The target is a region 4 type 2 domain-containing protein of the RNA polymerase sigma factor 70 family, from Lysobacter, and the sequence shown may be one domain of a longer protein. In sigma factors of this family, region 4 is best known for recognizing the −35 element of promoters.

Target sequence: MDKERIWSEFVAALDSLPPTTRAVFLLHRLFDANFEDIERTTGVRMEACSRHLDVARRAMFDAAQRQSRASQDDSPQDPMR

The binder is an antibody Fv, a heavy and a light variable domain, numbered sequentially along each chain as shown.

Starting design: VH: QVQLKQSDAELVKPGASVKISCKASGYDFTFGNMHWVKQKPEQGLDWIGYINPNSGGAKYNEKFKDKVTLTADKSSSTASMHLNSLTSEDSAVYFCKRTHSMTVYWGQGTTLTVSS VL: DILMTQSHKFMSTSVGDRVSITCKASQDVLNLVAWYQQKPGRSPKVLIYSAFIRQTGVPDRFTGSGSGTDFTLTISNVQSEDLTDYFCQQHDDPPQTFGVGTKLELK

Predicted starting complex, target first:
């Protein structure tokens, strides 16, 4: 249950990202690729990577906050109706 | 299936140099980074740095950059850490580690003892 | 350097209880926090990656949570084998820094 909810929120945050931003975030944060690896693999310039990560930071932060609230919610069964 | 196998424990004299190796298997060695971590008894963990095995590029924690050189050999899928000018402060367990598919793998550790 | 603070070096608990181990980052780390378990003489074992992704083979009683700068590892239904060391690590910005650890011990 917790694993599937966490995955759903993670996927939703990823889906909200522009495709280039999503690729940079996935390679960098989840596969530990550096900016040189990202440029070689995707064609995204190294100098653009930090901007993409900044955009992704906000989205992933928002998803984590929603996950924390949902985990602690034992009142209303549908706060997102 | 991902395995990181480190070289055997070392007993060395002050002033010497040593190489600690980490042989990787079960994944594409050339993508991503190999990290190195130092742990002294009853102390925390210190991140030493990483190496990109494909490009040879390395990044070092400033506190180790004059002590440590990181290398990687693609043909043998082996990352190595060279420590120079050894003192008793270098006695520790050293680990290689890496992330693969959102999982973190650690080598078994290599104990370095610097003793006269 | 991003400082990772675990405010309790020791925490006492009983088998069957629920315990929460906390970790605070000195800046926002994008939830890129890992939690490790380490038994004496062994290499660390990752329990949680990126704040809340439980690793394969890790029991469901281990849960990660938190956001921004405040992170928690919760162990429900504590087992005797859980009475060991736990530490957090940020994997956002080098140098990748570790908390000093929290030893979970029998009350």
């Amino acid at each position: 249950m917790d694993k599937e909810r966490i995955w759903s929120e993670f996927v939703a945050a990823l889906d909200s990202l522009p495709p280039t931003t999503r690729a940079v975030f996935l390679l960098h944060r989840l596969f530990d690729a550096n900016f040189e690896d990202i440029e070689r693999t995707t064609g995204v310039r190294m100098e653009a990577c930090s901007r993409h990560l900044d955009v992704a930071r906000r989205a992933m932060f928002d998803a984590a906050q929603r996950q924390s609230r949902a985990s602690q919610d034992d009142s209303p069964q549908d706060p997102m109706r | 299936q991902v395995q990181l196998k480190q070289s055997d424990a070392e007993l060395v004299k002050p002033g010497a140099s040593v190489k600690i190796s980490c042989k990787a298997s079960g994944y594409d060695f050339t993508f991503g980074n190999m990290h190195w971590v130092k742990q002294k008894p009853e102390q925390g963990l210190d991140w030493i740095g990483y190496i990109n095995p494909n490009s040879g590029g390395a990044k070092y924690n400033e506190k180790f950059k004059d002590k440590v050189t990181l290398t990687a050999d693609k043909s043998s899928s082996t990352a190595s850490m060279h420590l120079n000018s050894l003192t008793s402060e270098d006695s520790a367990v050293y680990f290689c580690k890496r992330t693969h598919s959102m999982t973190v793998y650690w080598g078994q550790g290599t104990t370095l003892t610097v003793s006269s | 350097d991003i400082l990772m603070t675990q405010s309790h070096k020791f925490m006492s608990t009983s088998v069957g209880d629920r315990v929460s181990i906390t970790c605070k980052a000195s800046q926002d780390v994008l939830n890129l926090v890992a939690w490790y378990q380490q038994k004496p003489g062994r290499s660390p074992k990752v329990l949680i990656y990126s704040a809340f992704i439980r690793q394969t083979g890790v029991p469901d009683r281990f849960t990660g949570s938190g956001s921004g700068t405040d992170f928690t590892l919760t162990i429900s239904n504590v087992q005797s084998e859980d009475l060991t060391d736990y530490f957090c690590q940020q994997h956002d910005d080098p140098p990748q820094t570790f908390g000093v650890g929290t030893k979970l011990e029998l009350k």

The site on the target is mostly helical. Its greasy part includes Trp7, Phe10, Phe25, Leu30, Phe31, Met60 and Phe61. Around this lie acidic residues (Asp32, Glu36, Asp37) and basic ones (Lys3, Arg29, Arg40, Arg57), with Asp32, Ala33 and Asn34 in a loop. In the starting design the heavy chain faces the loop: heavy Phe31 packs against the target's Leu27 and Ala33, heavy His35 hydrogen-bonds to Asp32, and heavy Met102 rests on Leu30. The light chain covers the basic side, where light Asp92 forms a salt bridge with Arg29. Structures and binding effects alike are computed, the latter by scoring modelled interfaces, and none of them is measured.

The first variant carries the mutation light Phe52→Ile, in CDR-L2. In the starting design this phenylalanine packs against the target's Ile6. Carrying the mutation, the antibody is predicted to be a weaker binder than the working design, which stays as it is. The model does not settle on a reliable pose for Ile52, so no new contacts can be read. The loss may reflect the smaller, non-aromatic side chain covering less of the greasy surface.

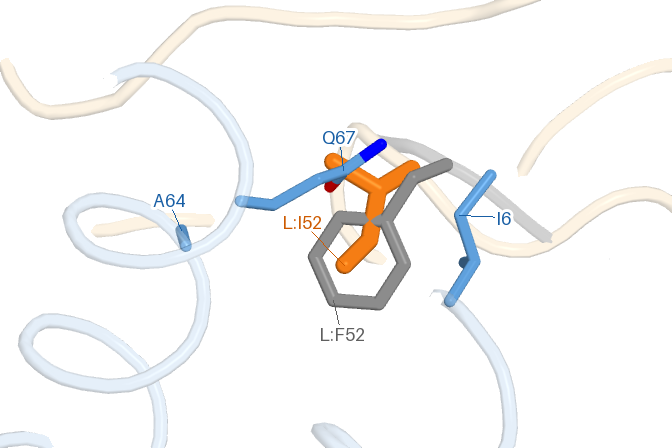
Close-up of light Phe52→Ile, with the old side chain gray, the new one orange, and the target's Ile6, Ala64 and Gln67 in blue. These views use one predicted model apiece and draw its polar contacts as dashes; the text goes by what most predictions agree on, which may be fewer bonds.

The next variant carries light Leu30→Trp, in CDR-L1. Leu30 lies against the target's Arg57. Under this mutation, binding to the target is predicted to be essentially unaffected, and the working design is kept. Trp30 still packs on Arg57 and extends to Arg58 and Phe61. Nearby, light Asn31 now packs on Met60, light Phe52 on Ala64 and light Ser67 on Phe61. The contacts do not explain why this wider coverage brings no predicted gain.

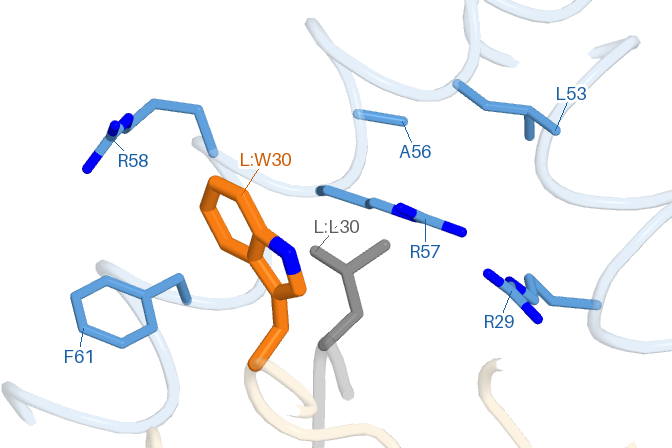
Close-up of light Leu30→Trp, with the target's Arg29, Leu53, Ala56, Arg57, Arg58 and Phe61.

The variant heavy Ser101→Gln changes CDR-H3. Ser101 only grazes the target's Phe31. In this variant the interaction with the target is predicted to be preserved, and the mutation is not carried forward. Gln101 makes the same slight contact with Phe31. A position that touches so little probably has little influence on binding.

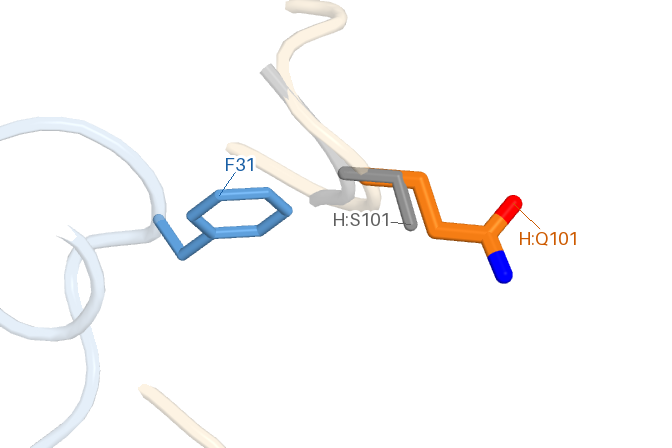
Close-up of heavy Ser101→Gln beside the target's Phe31, with the old binder laid onto the new pose.

Heavy Gly32→Tyr places a large aromatic side chain in CDR-H1. Gly32 sits close to the target's Phe31, Asp32 and Asp37, touching each lightly. For this variant, predicted binding to the target deteriorates, and the working design remains unchanged. No dependable placement emerges for Tyr32, so its contacts are unknown. With the glycine already so near the target, there may be little room for a bulky side chain.

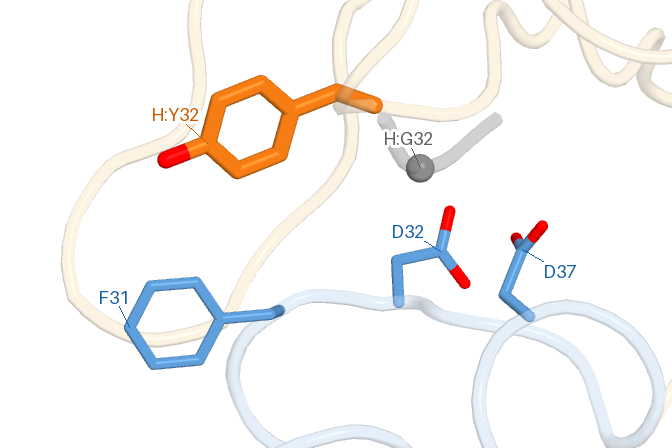
Close-up of heavy Gly32→Tyr, laid onto the earlier design's pose, with the target's Phe31, Asp32 and Asp37.

Another variant combines two neighbouring CDR-H1 mutations, heavy Gly32→His and heavy Asn33→Lys. Gly32 has the light contacts just described, and Asn33 lightly touches the target's Asp32 and Asn34. The antibody bearing both mutations is predicted to engage the target less tightly than the working design does, and neither is kept. The pose is again too uncertain to read. A lysine could in principle suit the acidic surroundings, but any such benefit does not show in the pair. The added bulk at position 32 may contribute to the loss, though the two effects cannot be separated.

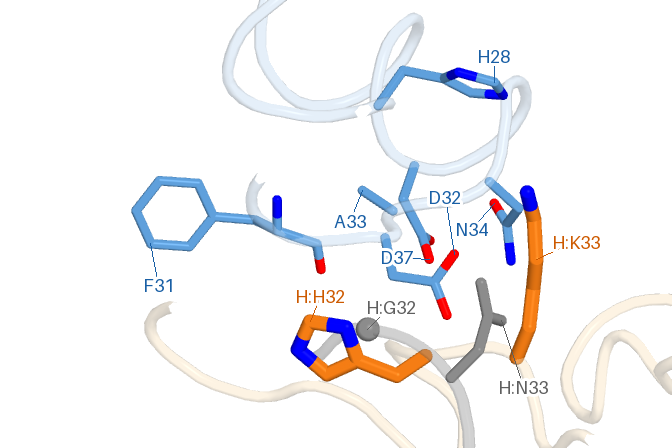
Close-up of heavy Gly32→His with heavy Asn33→Lys, and the target's His28, Phe31, Asp32, Ala33, Asn34 and Asp37.

The next variant pairs light Asn31→Phe, in CDR-L1, with light Ile53→Leu, in CDR-L2. Asn31 has only a faint contact with the target's Ala64, and Ile53 has no lasting contact at all. Carrying the pair, the antibody is predicted to be a stronger binder than the working design, and both mutations are carried forward. Light Phe31 now packs on the target's Phe10 and Met60, and light Leu53 on Trp7. On the heavy chain, the backbone of Thr30 gains a hydrogen bond to Arg40, Phe31 packs on Thr41, and Thr99 packs on the target's Phe31. The likely reason is that greasy side chains now meet greasy target residues, but the share owed to each mutation is unknown.

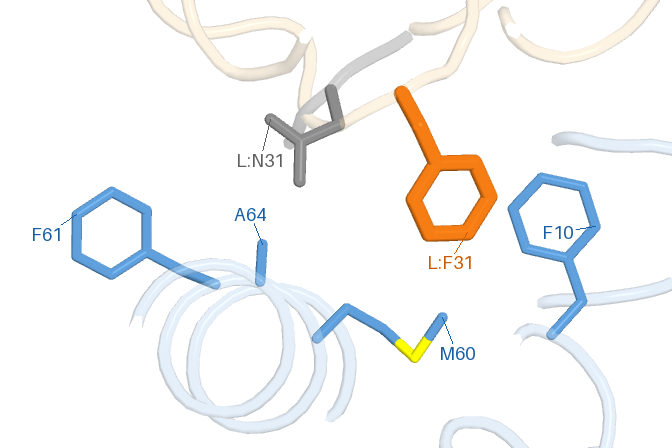
Close-up of light Asn31→Phe, with the target's Phe10, Met60, Phe61 and Ala64.

Light Leu30→Met returns to CDR-L1, now in the updated design. There Leu30 packs on the target's Phe25, Arg57, Met60 and Phe61. Under this mutation, predicted binding to the target is about the same, and leucine stays. Met30 keeps Phe25, Arg57 and Met60 but no longer packs on Phe61, while light Phe31 adds packing on Phe25. Methionine and leucine are both flexible and nonpolar, which probably explains the small effect.

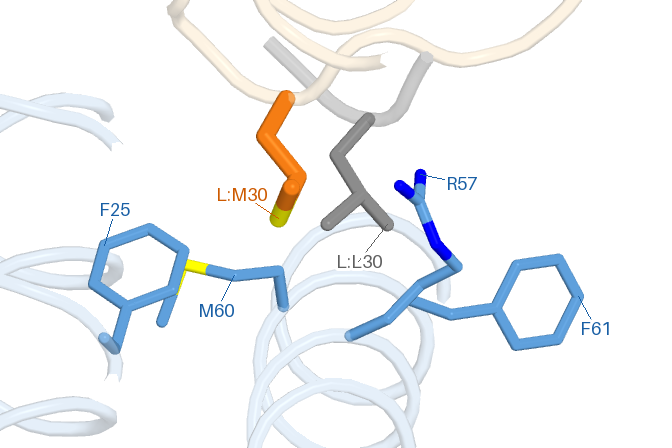
Close-up of light Leu30→Met, with the target's Phe25, Arg57, Met60 and Phe61.

In light His91→Leu, the mutation falls in CDR-L3. The His91 side chain hydrogen-bonds to the backbone of the target's Arg29. In this variant the interaction with the target is predicted to be strengthened, and Leu91 joins the working design. The hydrogen bond is gone, and Leu91 makes only a passing contact with Arg29. A backbone-to-backbone hydrogen bond between heavy Asn33 and the target's Asp32 is lost as well. The visible contacts therefore do not account for the predicted gain.

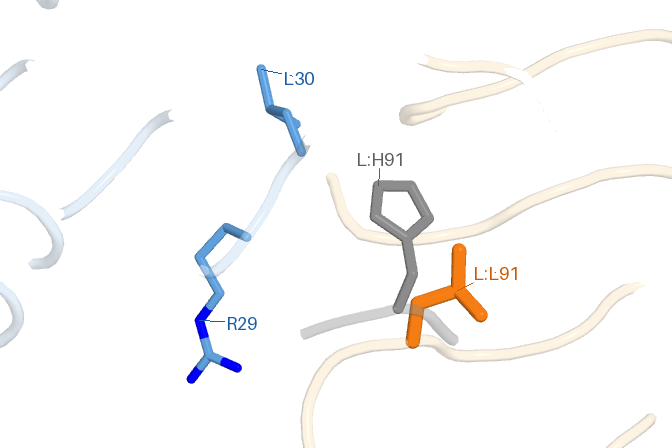
Close-up of light His91→Leu, with the target's Arg29 and Leu30.

Heavy Phe31→Thr replaces an aromatic residue of CDR-H1. Phe31 packs on the target's Ala33, Asp37 and Thr41. For this variant, binding to the target is predicted to deteriorate, and phenylalanine is retained. Thr31 merely brushes Ala33, Asp37 and Arg40. The backbone hydrogen bonds from heavy Thr30 to Arg40 and from heavy Gly32 to Asp37 disappear, as does the one from the heavy Asn33 side chain to the backbone of Asp32. Heavy Asn52 gains a hydrogen bond to Glu36. The small threonine probably cannot replace the packing surface of phenylalanine.

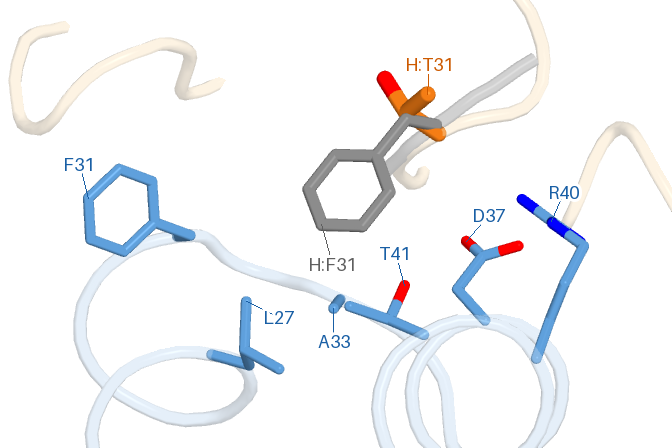
Close-up of heavy Phe31→Thr, with the target's Leu27, Phe31, Ala33, Asp37, Arg40 and Thr41.

The following variant carries light Leu30→Ile and light Phe31→Leu, side by side in CDR-L1. Leu30 packs on the target's Arg57, Met60 and Phe61, and light Phe31 on Phe10 and Ala64. The antibody bearing both mutations is predicted to engage the target far less tightly than the working design does, which goes forward unaltered. Ile30 packs on Phe10 and Met60, and Leu31 on Ile6 and Phe10. On the heavy chain, Phe31 no longer packs on Thr41, His35 no longer packs on Asp32, and Asn33 loses its hydrogen bond to the backbone of Asp32, while Asn52 gains one to Glu36. Losing the aromatic ring at light position 31 may matter, but the paired change leaves this open.

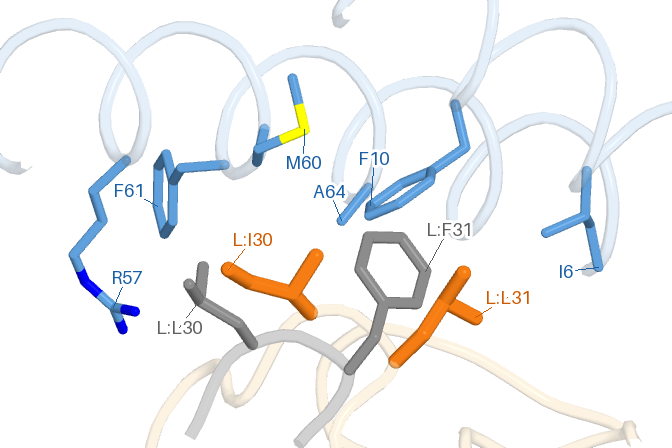
Close-up of light Leu30→Ile with light Phe31→Leu, and the target's Ile6, Phe10, Arg57, Met60, Phe61 and Ala64.

Light Leu32→Gly, in CDR-L1, is combined with light Asp92→Glu, in CDR-L3. Leu32 packs on the target's Arg29. Asp92 forms salt bridges with Arg29 and Arg57, and its backbone also hydrogen-bonds to Arg29. Carrying the two mutations, the antibody is predicted to be a much weaker binder than the working design, and neither is adopted. Gly32 scarcely reaches Arg29. Glu92 keeps both salt bridges, but the backbone hydrogen bond is lost. Contacts also shift in the heavy chain: Thr99 leaves the target's Phe31 and Asp32, and Met102 leaves Phe31, while heavy Phe31 and His100 move onto that same Phe31 and heavy Asn33 regains its backbone-to-backbone bond with Asp32. Glycine's lack of a side chain probably costs packing on Arg29, though the effect of Glu92 cannot be told apart.

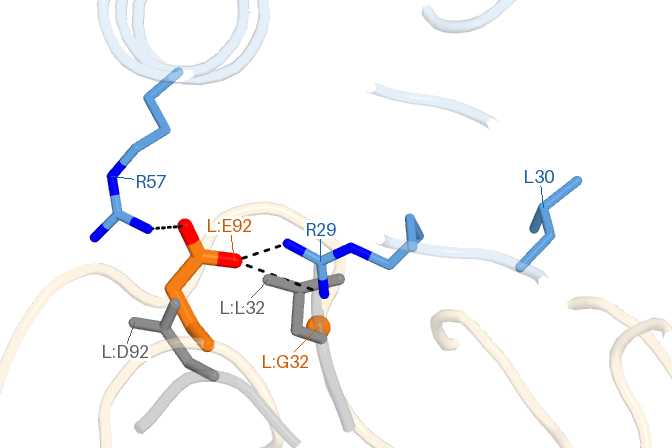
Close-up of light Leu32→Gly with light Asp92→Glu, and the target's Arg29, Leu30 and Arg57.

Heavy Ser101→Arg revisits the CDR-H3 residue that lightly touches the target's Phe31. Under this mutation, binding to the target is predicted to be much the same, and serine stays. Arg101 has no lasting contact with the target. As with glutamine here, the side chain probably lies too far towards the edge of the interface to matter much.

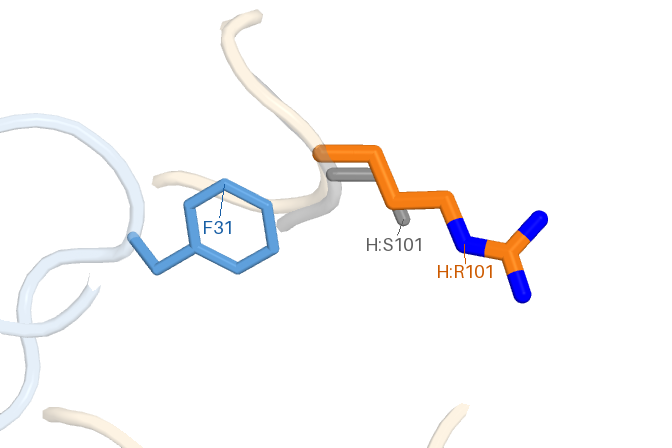
Close-up of heavy Ser101→Arg, with the target's Phe31.

Heavy Thr99→Glu also lies in CDR-H3. Thr99 packs on the target's Phe31 and Asp32. In this variant the interaction with the target is predicted to be greatly weakened, and threonine is kept. The model gives no trustworthy pose for Glu99. A likely cause is repulsion between the negative charge of glutamate and that of Asp32.

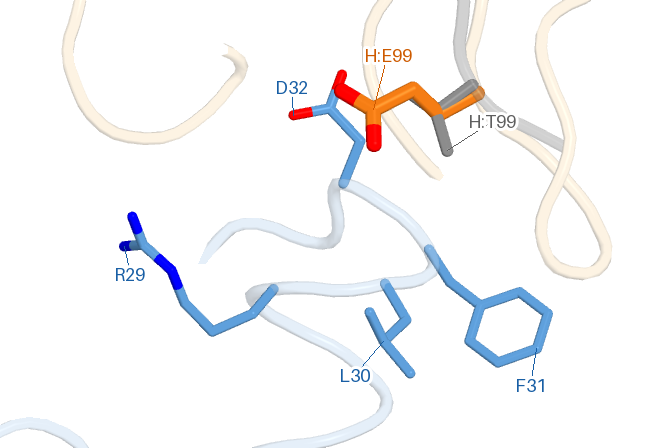
Close-up of heavy Thr99→Glu, with the target's Arg29, Leu30, Phe31 and Asp32.

The next variant combines heavy Phe31→Tyr, in CDR-H1, with heavy Thr99→Asp, in CDR-H3. Heavy Phe31 packs on the target's Ala33, Asp37 and Thr41, and Thr99 on Phe31 and Asp32. For this variant, binding to the target is predicted to deteriorate sharply, and both original residues stay. Neither new side chain can be placed with confidence. Asp99 would again bring a negative charge towards Asp32, which may explain much of the loss, but what Tyr31 does by itself remains unknown.

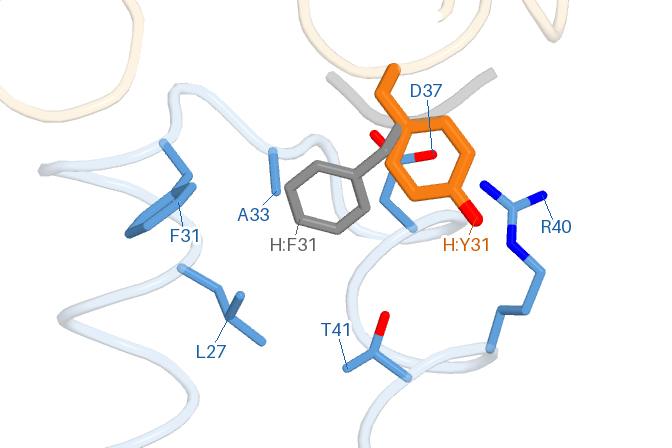
Close-up of heavy Phe31→Tyr, from the variant that also carries heavy Thr99→Asp, with the target's Leu27, Phe31, Ala33, Asp37, Arg40 and Thr41.

Heavy Gly32→Asp tests a smaller, charged side chain in CDR-H1. The backbone of Gly32 hydrogen-bonds to the target's Asp37. The antibody bearing this mutation is predicted to engage the target far less tightly than the working design does, and glycine remains. No firm pose is available for Asp32 of the heavy chain. Any side chain may be hard to fit here, and a negative one would also face the acidic Asp32 and Asp37 of the target.

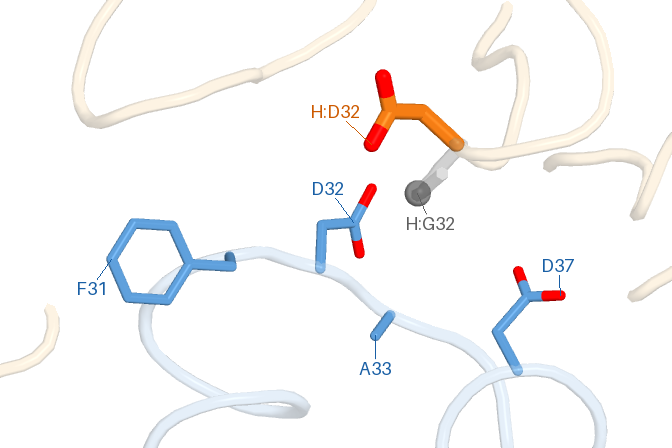
Close-up of heavy Gly32→Asp, with the target's Phe31, Asp32, Ala33 and Asp37.

Heavy Asn52→Gly removes a polar side chain from CDR-H2. Asn52 hydrogen-bonds to the target's Asn34 and Asp37 and packs on Asn34. Carrying this mutation, the antibody is predicted to be a stronger binder than the working design, and Gly52 is carried forward. Gly52 itself only skims Asn34. Its neighbours gain contacts: heavy Asn54 packs on Arg40, heavy Ser55 packs on Glu36, and heavy Asn33 forms a backbone-to-backbone hydrogen bond with Asp32. Removing the side chain may let the rest of the loop sit more favourably, although the contacts alone do not prove this.

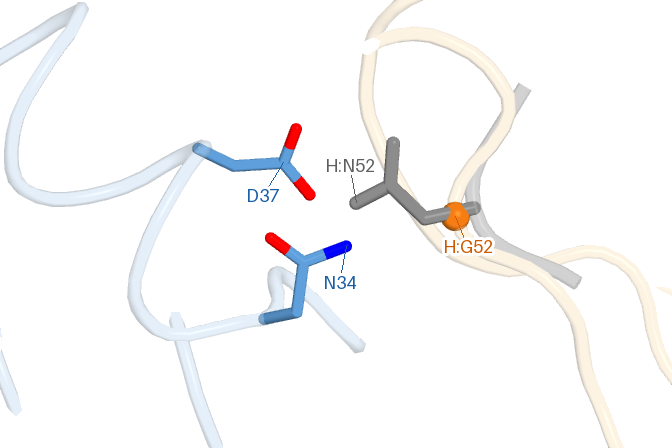
Close-up of heavy Asn52→Gly, with the target's Asn34 and Asp37.

The overall best is this last working design, which carries light Asn31→Phe, light Ile53→Leu, light His91→Leu and heavy Asn52→Gly. It is predicted to bind far better than the starting design.

Final design: VH: QVQLKQSDAELVKPGASVKISCKASGYDFTFGNMHWVKQKPEQGLDWIGYIGPNSGGAKYNEKFKDKVTLTADKSSSTASMHLNSLTSEDSAVYFCKRTHSMTVYWGQGTTLTVSS VL: DILMTQSHKFMSTSVGDRVSITCKASQDVLFLVAWYQQKPGRSPKVLIYSAFLRQTGVPDRFTGSGSGTDFTLTISNVQSEDLTDYFCQQLDDPPQTFGVGTKLELK

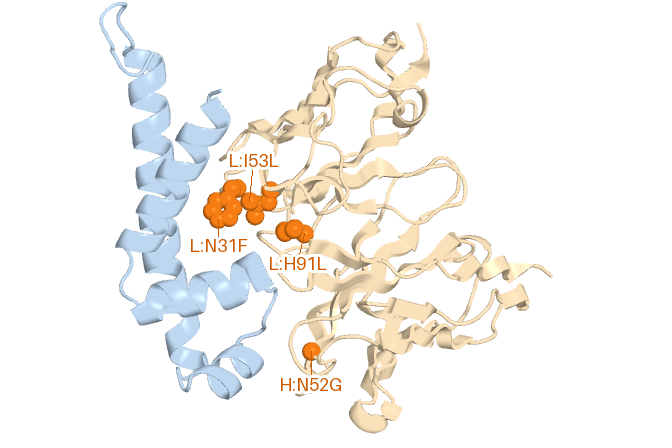
The whole final complex, with the target pale blue, the binder pale orange, and the side chains that differ from the starting design shown as orange spheres.

Taken together, the predictions favor a binder that places greasy side chains on the target's helices and a close, mostly uncharged heavy-chain surface against its acidic loop. On the light chain, position 52 favors phenylalanine over isoleucine, and in the final model it packs on Trp7 and Phe10. Phenylalanine at 31 and leucine at 53 are favored as a pair. Position 30 accepts leucine, tryptophan or methionine; isoleucine there appears only alongside the loss of Phe31, so its own effect is unclear. Leucine is favored over histidine at 91, for reasons the contacts do not show. Leu32 and Asp92 are best kept together, since changing both is costly, and Asp92 matches the positive charges of Arg29 and Arg57.

On the heavy chain, position 31 wants a large aromatic residue: threonine is predicted to be worse, while tyrosine has not been tried alone. Position 32 favors glycine, as every variant with a side chain there is predicted to lose binding, though histidine comes only with Lys33. Position 99 suits the small, uncharged threonine; glutamate is strongly disfavored, and aspartate shares its poor result with Tyr31. Glycine is favored over asparagine at 52, with Asn54 and Ser55 meeting Glu36 and Arg40. Position 101 tolerates serine, glutamine or arginine and offers little leverage. Above all, the predictions advise against adding negative charge near the target's Asp32 and Asp37, bulk at heavy position 32, or smaller side chains where an aromatic residue covers the greasy surface.